Supplementary Note: Substitutions in an antibody Fv modelled against a bacterial DNA methyltransferase

Target, DNA methyltransferase (possibly one domain): MPSRDELMTRLAEVRDPEINMSIVELGLVYDIQAEENGDVLVTMTLTSPGCPLGPVIRGEAYAKLKEFPQVKDVDVQIVWNPPWDPRTMASEDVRMALGIW
Starting Fv, heavy chain (HC) and light chain (LC): VH: QVQLVQSGAEVKKPGASVKVSCRASGYSISFAEFSWVRQAPGQGLEWMGWIIPDGSASDYSQKLQGRVTMTTDTSTNTVYMELRTLQSDDTAVYYCARGGEDDEGSSASFGMAVWGQGTTVTVSS VL: DVVMTQSPLSLPVTLGQPASISCRSSQSLRRFNKYDNLNWFQQGPGQSPRRLIYKVSNRDSGVPDRFSGSGSGTDFTLKISRVEAEDVGVYYCMQEIRMKYTFGGGTKVEIK

Here is the predicted structure of the unmutated complex.
Amino acid sequence: MPSRDELMTRLAEVRDPEINMSIVELGLVYDIQAEENGDVLVTMTLTSPGCPLGPVIRGEAYAKLKEFPQVKDVDVQIVWNPPWDPRTMASEDVRMALGIW
Amino acid sequence: QVQLVQSGAEVKKPGASVKVSCRASGYSISFAEFSWVRQAPGQGLEWMGWIIPDGSASDYSQKLQGRVTMTTDTSTNTVYMELRTLQSDDTAVYYCARGGEDDEGSSASFGMAVWGQGTTVTVSS
Amino acid sequence: DVVMTQSPLSLPVTLGQPASISCRSSQSLRRFNKYDNLNWFQQGPGQSPRRLIYKVSNRDSGVPDRFSGSGSGTDFTLKISRVEAEDVGVYYCMQEIRMKYTFGGGTKVEIK
């Protein structure tokens, strides 16, 4: 079973299509849980509740994690609590690119 | 206002294939997950699979894996389901469906909120 | 595979009286002690299905207050507080875990 860090690294390849930045670097991924039986749960949010791209991002996250042969099942859950706050959740590079300090 | 309009009824022989179309209006398919569900006469609903319109992800029910293919055509705003090697027990009404809004107003909530009118496929020798 | 079992299969009701439909899953829908994704659908005679409730208890827009959902884990319930004539039809629960969907077998609600 891939490590949590390996799963996060692969998930970082998923980009928000409007911002064109990694969902991991944006701080949208709140948690990844994995079991040795191949079950994976991603808990994540979107940049706003009105975002129309949720299904696309969810599907791409699913597909990326399924690339690991040890990953049997993937759930991607969109949550709204806590609300996304890029000032505290996004990487330094993303904050600089978005003009957020 | 999203509407899903499906292609017309089809009659097929065992061993043939069928390809059902589902055209969306009032909404671009590029922003949604679509599922196909079928209902045999007098029976319940059976999920067949889902597809994301850019083609980057899809998944099918284990029962139908290998016989079903879902595709999209964004230029015509249409989703397709093809079922191959038809048998008499594939006789059913076939529905397309897309996800809808959650209580936050986001289309991130799935679960087939908007449904097409259904397409009757009859498989008989 | 997750199997969803509904009861009763047929539910004759008197107008204005409450109705209750049960849905049980063969395994817990609360994966990793976090989420239950259980939905309810209504299919009127000769009609396409319509989603009523998502994520156990959230009513879709335009769904009357008389419909409510509850439950967790393996046991879920749809209640209609006062059945009206337009409520006749077949009701299905549907689960989503592992981004796969499974419907229950349906419960036919009819006026007696």

The modelled site on the target combined a helical face (Gly54 to Ala63), acidic and polar strands (Gln33 to Thr43 and Asp73 to Ile78) and loops around Pro49 to Leu53 and Val79 to Asn81. In the starting design, HC covered the helix and nearby loops: Trp50 packed on Tyr62, and Phe110 on Pro55 and Arg58. LC lay over the strands, where Arg31 and Arg98 formed salt bridges with aspartates and Phe32 packed across several residues. Binder residues are numbered sequentially along each chain. Structures and binding effects alike were computed, not measured; they are plausible, but remain predictions.

1. The first variant combined HC A32I with LC R31N and F32K, and it scored level with the working design, which was kept. LC Arg31 had bridged target Asp39 and Asp75; Asn31 instead hydrogen-bonded to Thr43 and Gln77. Lys32 lost the strand packing of Phe32, while HC residue 32 had no steady contact before or after. The new polar contacts may have offset the losses in a shifted pose.

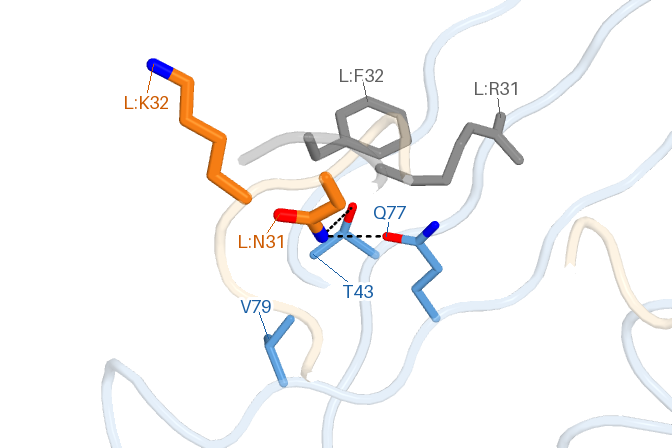
Close-up of LC R31N and F32K near target Thr43, Gln77 and Val79, with the old side chains gray, the new ones orange and the target blue. Each close-up shows one of several predicted models, with close polar atoms joined by dashes; the discussion ignores those that don't recur across predictions.

2. HC S106Y, HC F110H and LC R98G were combined next, and the variant ranked lower than the working design, which stood. Tyr106 packed on target Pro52, where Ser106 had only grazed Pro49 and Trp80. His110 lost the packing of Phe110 on Pro55 and Arg58. Gly98, having no side chain, could not keep the salt bridge of Arg98 with Asp73. The three effects cannot be separated.

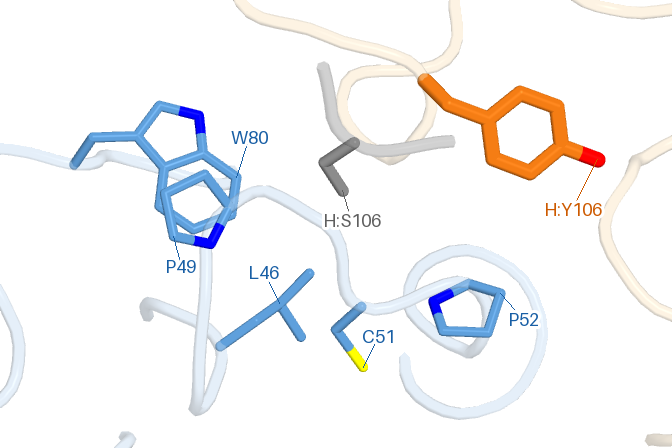
Close-up of HC S106Y near target Leu46, Pro49, Cys51, Pro52 and Trp80.

3. With HC W50E, HC F110L and LC N37S, the modelled interaction became weaker, and the working design was retained. The binder settled in a different pose in which none of the three new residues held a steady target contact. Gone were the packing of Trp50 on Tyr62, that of Phe110 on Pro55 and Arg58, and the Asn37 hydrogen bond to Gln77. Exchanging a large aromatic residue for a charged one plausibly contributed, though the variant does not isolate it.

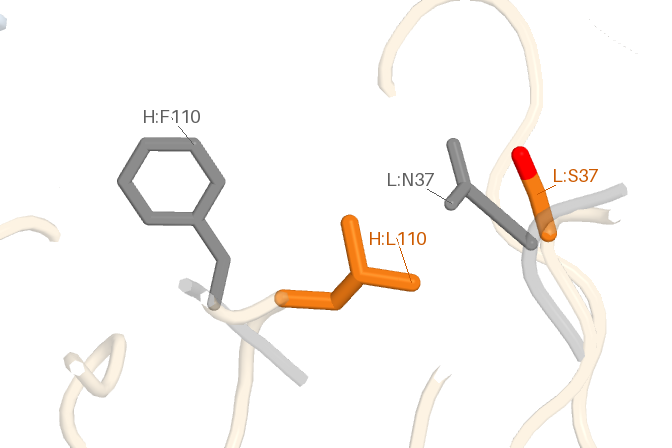
Close-up of HC F110L and LC N37S, with no target residue near enough to be drawn.

4. The LC pair R31K and K34N brought no predicted change, so the working design carried on. Lys31 kept neither salt bridge of Arg31, and Asn34 only grazed Gln77, losing the Lys34 salt bridge with target Asp31 and hydrogen bond to Gln33. LC Tyr35 and Asn37 lost contacts too. The contacts do not explain why so many losses left the ranking level.

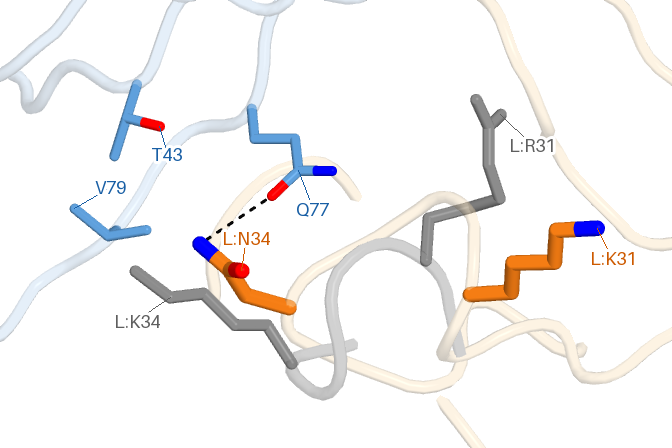
Close-up of LC R31K and K34N near target Thr43, Gln77 and Val79.

5. HC F110L, LC F32Y and LC K34L together ranked about equal to the working design, which remained in place. Leu110 still packed on Arg58 but not on Pro55. Tyr32 kept the packing on Gln33 and Leu41, perhaps because it retains an aromatic ring. Leu34 exchanged its predecessor's polar contacts for packing on Gln77, while LC Tyr35 lost its packing on Leu41, Gln77 and Val79.

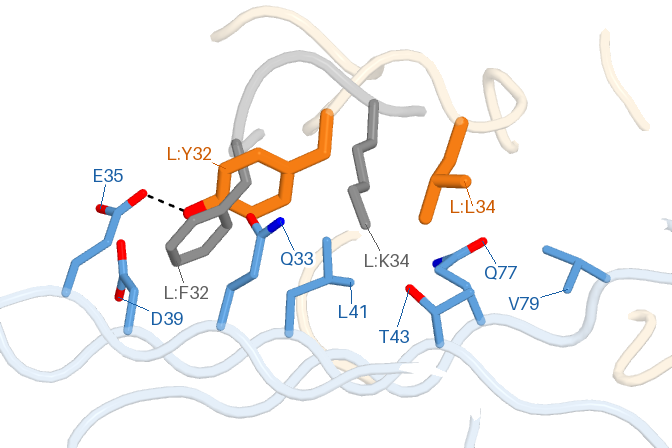
Close-up of LC F32Y and K34L near target Gln33, Glu35, Asp39, Leu41, Thr43, Gln77 and Val79.

6. A variant bearing HC A32I, HC S56G and LC N37Y showed a predicted loss and was not carried forward. Tyr37 gained locally, hydrogen-bonding to Asp75 as well as Gln77 and packing on Asp75. Elsewhere, HC Ile52 left Gly59, HC Phe110 left Pro55 and LC Tyr35 left Val79. The bulkier tyrosine may have disturbed the fit, but HC Gly56 also gave up slight contacts with Glu60 and Ala63.

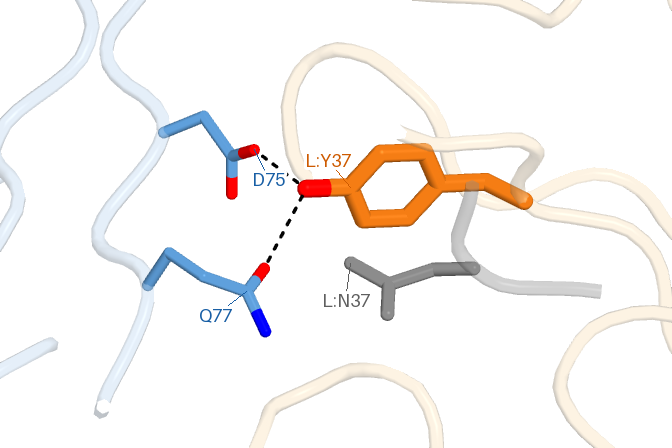
Close-up of LC N37Y near target Asp75 and Gln77.

7. HC D102N, LC R31S and LC M99R gave a variant that scored below the working design, which was kept. Ser31 made no steady contact in place of the two salt bridges of Arg31. Met99 had packed on Arg58 and Tyr62; Arg99 retained only Tyr62, possibly because it shares the positive charge of Arg58. HC Asn102 merely brushed Arg58, and the HC Asp59 hydrogen bond to Tyr62 disappeared.

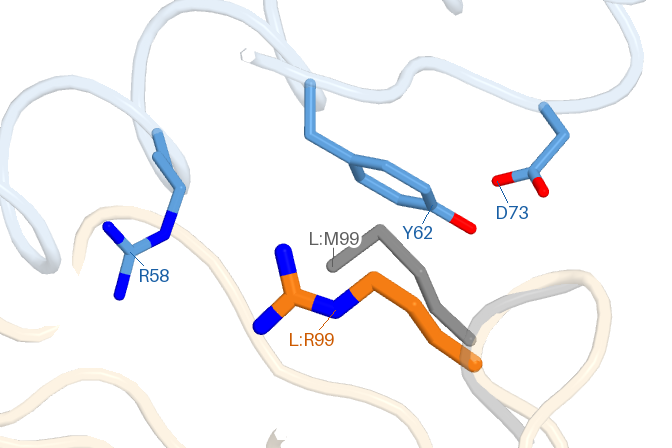
Close-up of LC M99R near target Arg58, Tyr62 and Asp73.

8. Substitutions D54N and E104L, both in HC, left the predicted ranking essentially level, and the working design did not change. Asp54 had sat near Glu60 with the same negative charge; Asn54 removed that likely repulsion but formed no steady contact of its own. Residue 104 touched nothing steadily in either form.

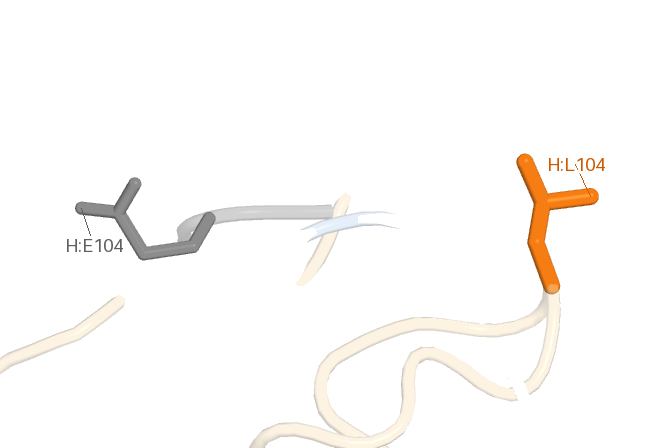
Close-up of HC E104L, with no target residue near enough to be drawn.

9. HC D102M paired with LC E96Y was computed to be on a par with the working design, which stayed. Met102 gained packing on Gly54, Pro55 and Ile78, whereas Tyr96 lost the Glu96 salt bridge with Arg58. Nonpolar gain on one chain may have balanced the lost charge pairing on the other.

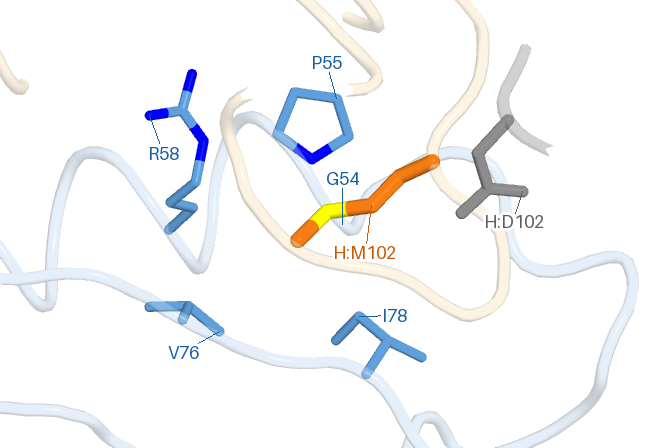
Close-up of HC D102M near target Gly54, Pro55, Arg58, Val76 and Ile78.

10. For HC S30E with HC E33D, the ranking barely moved, and neither substitution was adopted. Asp33 still packed on Pro55, as Glu33 had, in keeping with a conservative exchange of one acid for another. Glu30 lost only the faint contact of Ser30 with Val56.

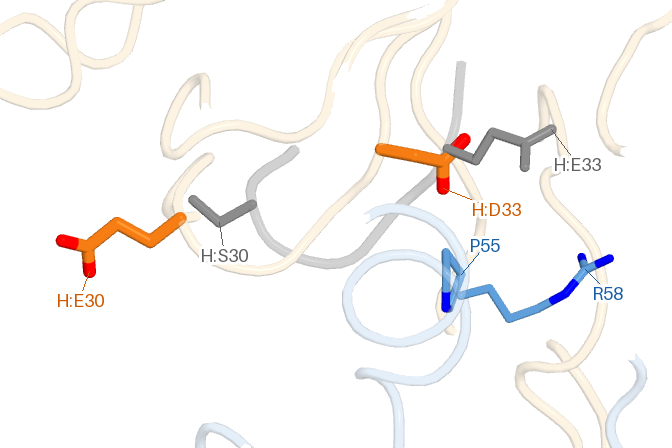
Close-up of HC S30E and E33D near target Pro55 and Arg58.

11. HC S106V and LC I97L produced no clear predicted gain or loss; the working design was unchanged. Val106 packed on Trp80, which Ser106 had only grazed, as expected of a more nonpolar side chain. Leu97 touched Asp75 as lightly as Ile97 had. Against this, HC Ile52 lost Val56, and LC Phe32 lost Asp39 and Val40.

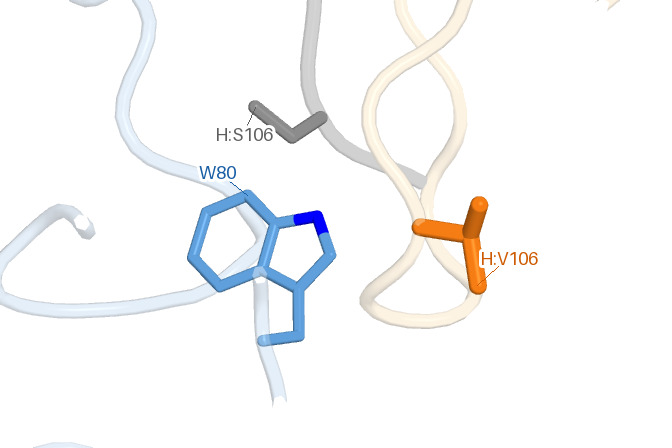
Close-up of HC S106V near target Trp80.

12. HC D54N appeared again, now with HC S106K, and this variant also ranked alongside the working design without replacing it. Asn54 once more removed the like charge near Glu60 without adding a contact. Lys106 grazed Pro49 but no longer Trp80, so little was exchanged at either position.

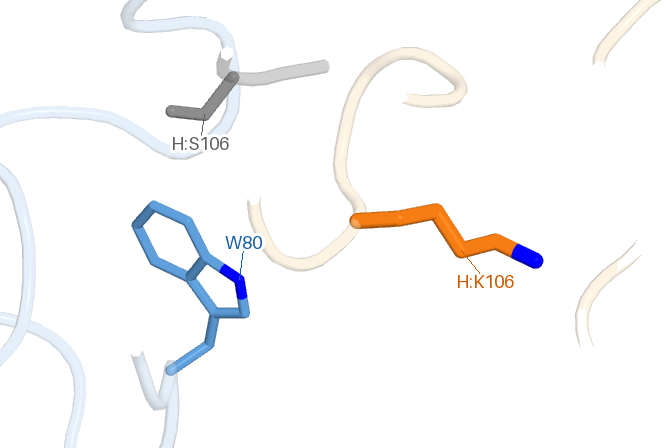
Close-up of HC S106K near target Trp80.

13. HC F31M and HC S106M lowered the predicted ranking, and the working design was retained. Met31 still packed on Leu53, and Met106 still grazed Trp80, so the direct contacts do not explain the result. The visible losses lay on LC: the Arg31 salt bridge with Asp75, Tyr35 packing on Val79 and the Asn37 hydrogen bond to Gln77.

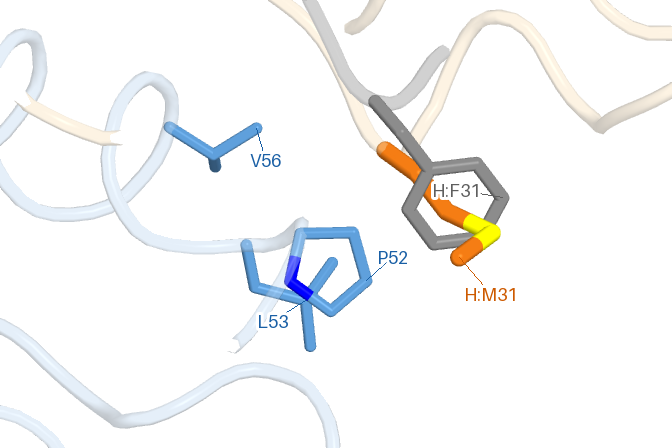
Close-up of HC F31M near target Pro52, Leu53 and Val56.

14. LC F32L and LC R98L yielded a predicted gain, and the variant became the working design. Leu98 gave up the Arg98 salt bridge with Asp73 but packed on Asp39 and Asp73, and its backbone hydrogen bond to Asp75 persisted. Leu32 packed on Glu35 and Leu41, a smaller set than Phe32 had covered. LC Arg31 now bridged Glu35 instead of Asp75, and Asn33 reached Gln77. The contacts alone do not make the gain obvious, nor do they divide it between the two leucines.

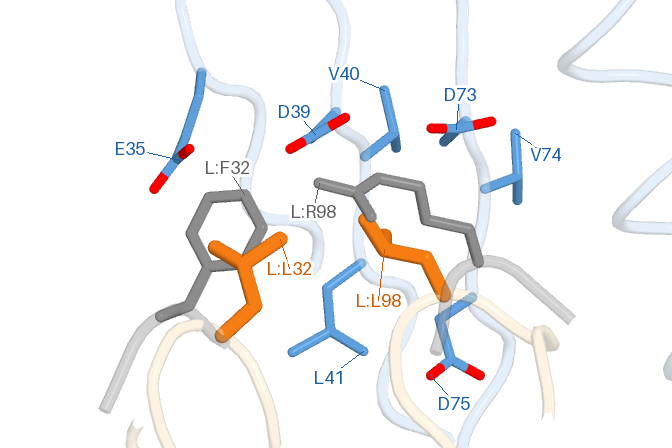
Close-up of LC F32L and R98L near target Glu35, Asp39, Val40, Leu41, Asp73, Val74 and Asp75.

15. HC A108L with LC L98N scored below the new working design, which stood. Asn98 kept the packing on Asp73 and the backbone hydrogen bond to Asp75 but lost the packing on Asp39, perhaps because it is smaller and more polar than leucine. Leu108 made only light contacts, with Leu46, Gly54 and Trp80. HC Ser107 also lost its side-chain hydrogen bond to the backbone of Cys51.

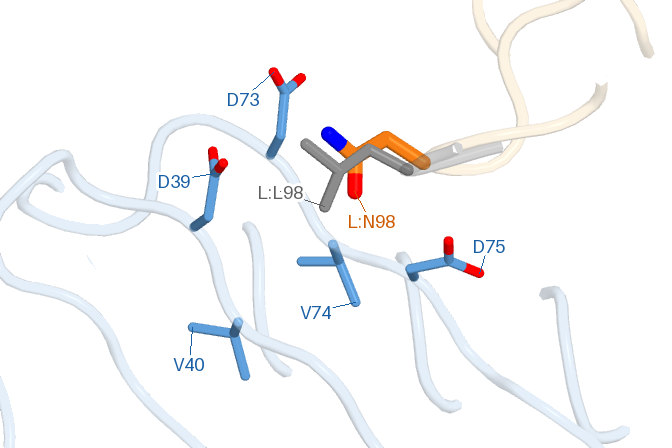
Close-up of LC L98N near target Asp39, Val40, Asp73, Val74 and Asp75.

16. HC A32Y, HC G55A and LC I97L together ranked higher, and all three were carried forward in the working design. Ala55 packed on Val56, Gly59 and Glu60, where Gly55 had only grazed the helix; the added methyl group offers a simple reason. Tyr32 and Leu97 touched Pro55 and Asp75 as lightly as their predecessors. The HC Asp59 hydrogen bond to Tyr62 returned, while the LC Glu96 salt bridge with Arg58 was lost. Ala55 showed the clearest local change, but its share of the gain was not isolated.

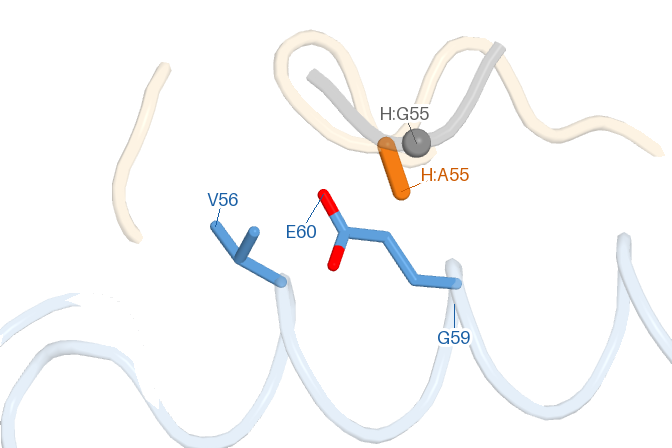
Close-up of HC G55A near target Val56, Gly59 and Glu60.

17. HC E101Q, HC D103S and LC K34R left the modelled interaction about as strong as before, so the working design was kept. Arg34 formed a backbone hydrogen bond to Gln77, a contact that owes nothing directly to its side chain. Gln101 grazed Pro52, and Ser103 touched nothing steadily. HC Ala55 lost Val56, and Asp59 lost its hydrogen bond to Tyr62.

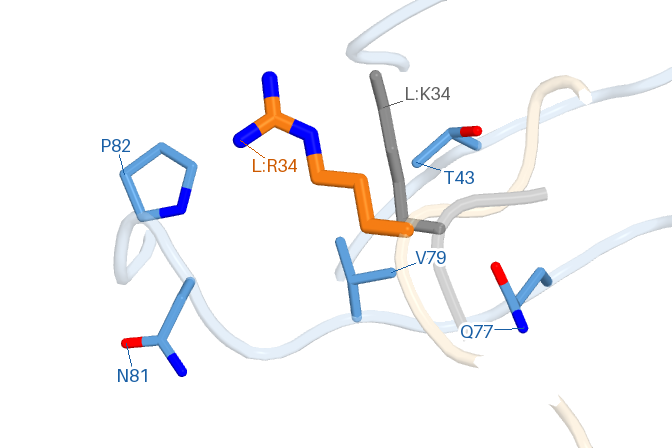
Close-up of LC K34R near target Thr43, Gln77, Val79, Asn81 and Pro82.

18. HC E101Q was next joined to LC L98N, and the variant ranked lower, leaving the working design in place. Asn98 hydrogen-bonded to Asp39 and kept its contacts with Asp73 and Asp75, yet the polar contact apparently did not make up for leucine's nonpolar packing. Residue 101 had no steady contact in either form, which points towards position 98 without proving it.

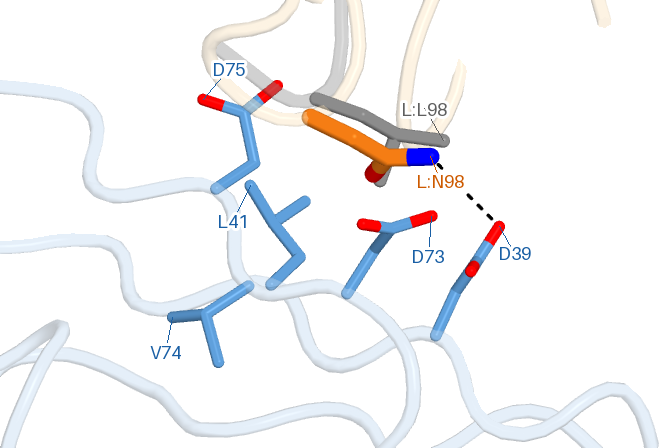
Close-up of LC L98N near target Asp39, Leu41, Asp73, Val74 and Asp75.

The best design overall was therefore the variant from paragraph 16, carrying HC A32Y and G55A and LC F32L, I97L and R98L. It ranked far higher than the starting design, with a confidently predicted interface.

Final design: VH: QVQLVQSGAEVKKPGASVKVSCRASGYSISFYEFSWVRQAPGQGLEWMGWIIPDASASDYSQKLQGRVTMTTDTSTNTVYMELRTLQSDDTAVYYCARGGEDDEGSSASFGMAVWGQGTTVTVSS VL: DVVMTQSPLSLPVTLGQPASISCRSSQSLRRLNKYDNLNWFQQGPGQSPRRLIYKVSNRDSGVPDRFSGSGSGTDFTLKISRVEAEDVGVYYCMQELLMKYTFGGGTKVEIK

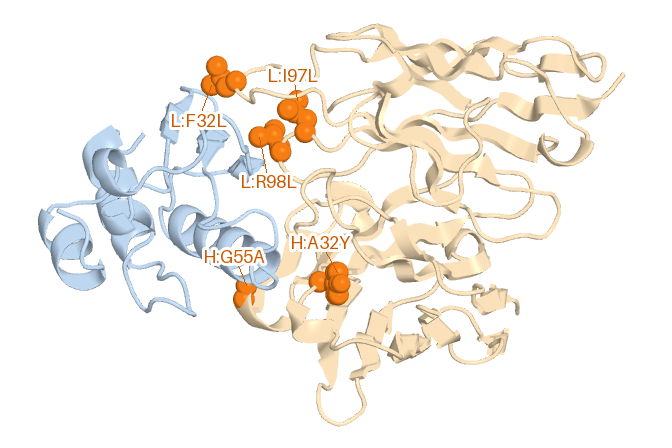
The whole final complex, with the target pale blue, the binder pale orange and the side chains that differ from the start shown as orange spheres.

What this target wants from a binder, as far as the predictions go, is close nonpolar packing on the helix and strands, with charge placed selectively. At LC position 98 they favored leucine, which packed on Asp39 and Asp73; both variants with asparagine there ranked lower, though each carried a second substitution. Leucine at LC position 32 arrived in the same gain, but tyrosine and even lysine had appeared there in variants that ranked level, so its own value is uncertain.

On the helix, the predictions favored a small side chain at HC position 55, where alanine packed on Val56, Gly59 and Glu60. They also favored keeping HC Trp50 against Tyr62 and HC Phe110 against Arg58: glutamate at 50 and histidine at 110 occurred only in lower-ranked variants, while leucine at 110 ranked level once and lower once. LC Met99 suited the area around Tyr62, and arginine there, close to Arg58, is best avoided. HC Phe31 and LC Asn37 are also safer kept, although their replacements were never tested alone.

The acidic strands suit a positive charge at LC position 31, where arginine bridged Glu35 and Asp39 in the final model. That charge was not clearly essential, since variants with asparagine or lysine there ranked level. HC position 106, near Trp80, accepted valine or lysine without a predicted change, whereas tyrosine and methionine appeared only in lower-ranked combinations. A new contact was no guarantee of a better ranking: several variants gained one locally while losing others elsewhere.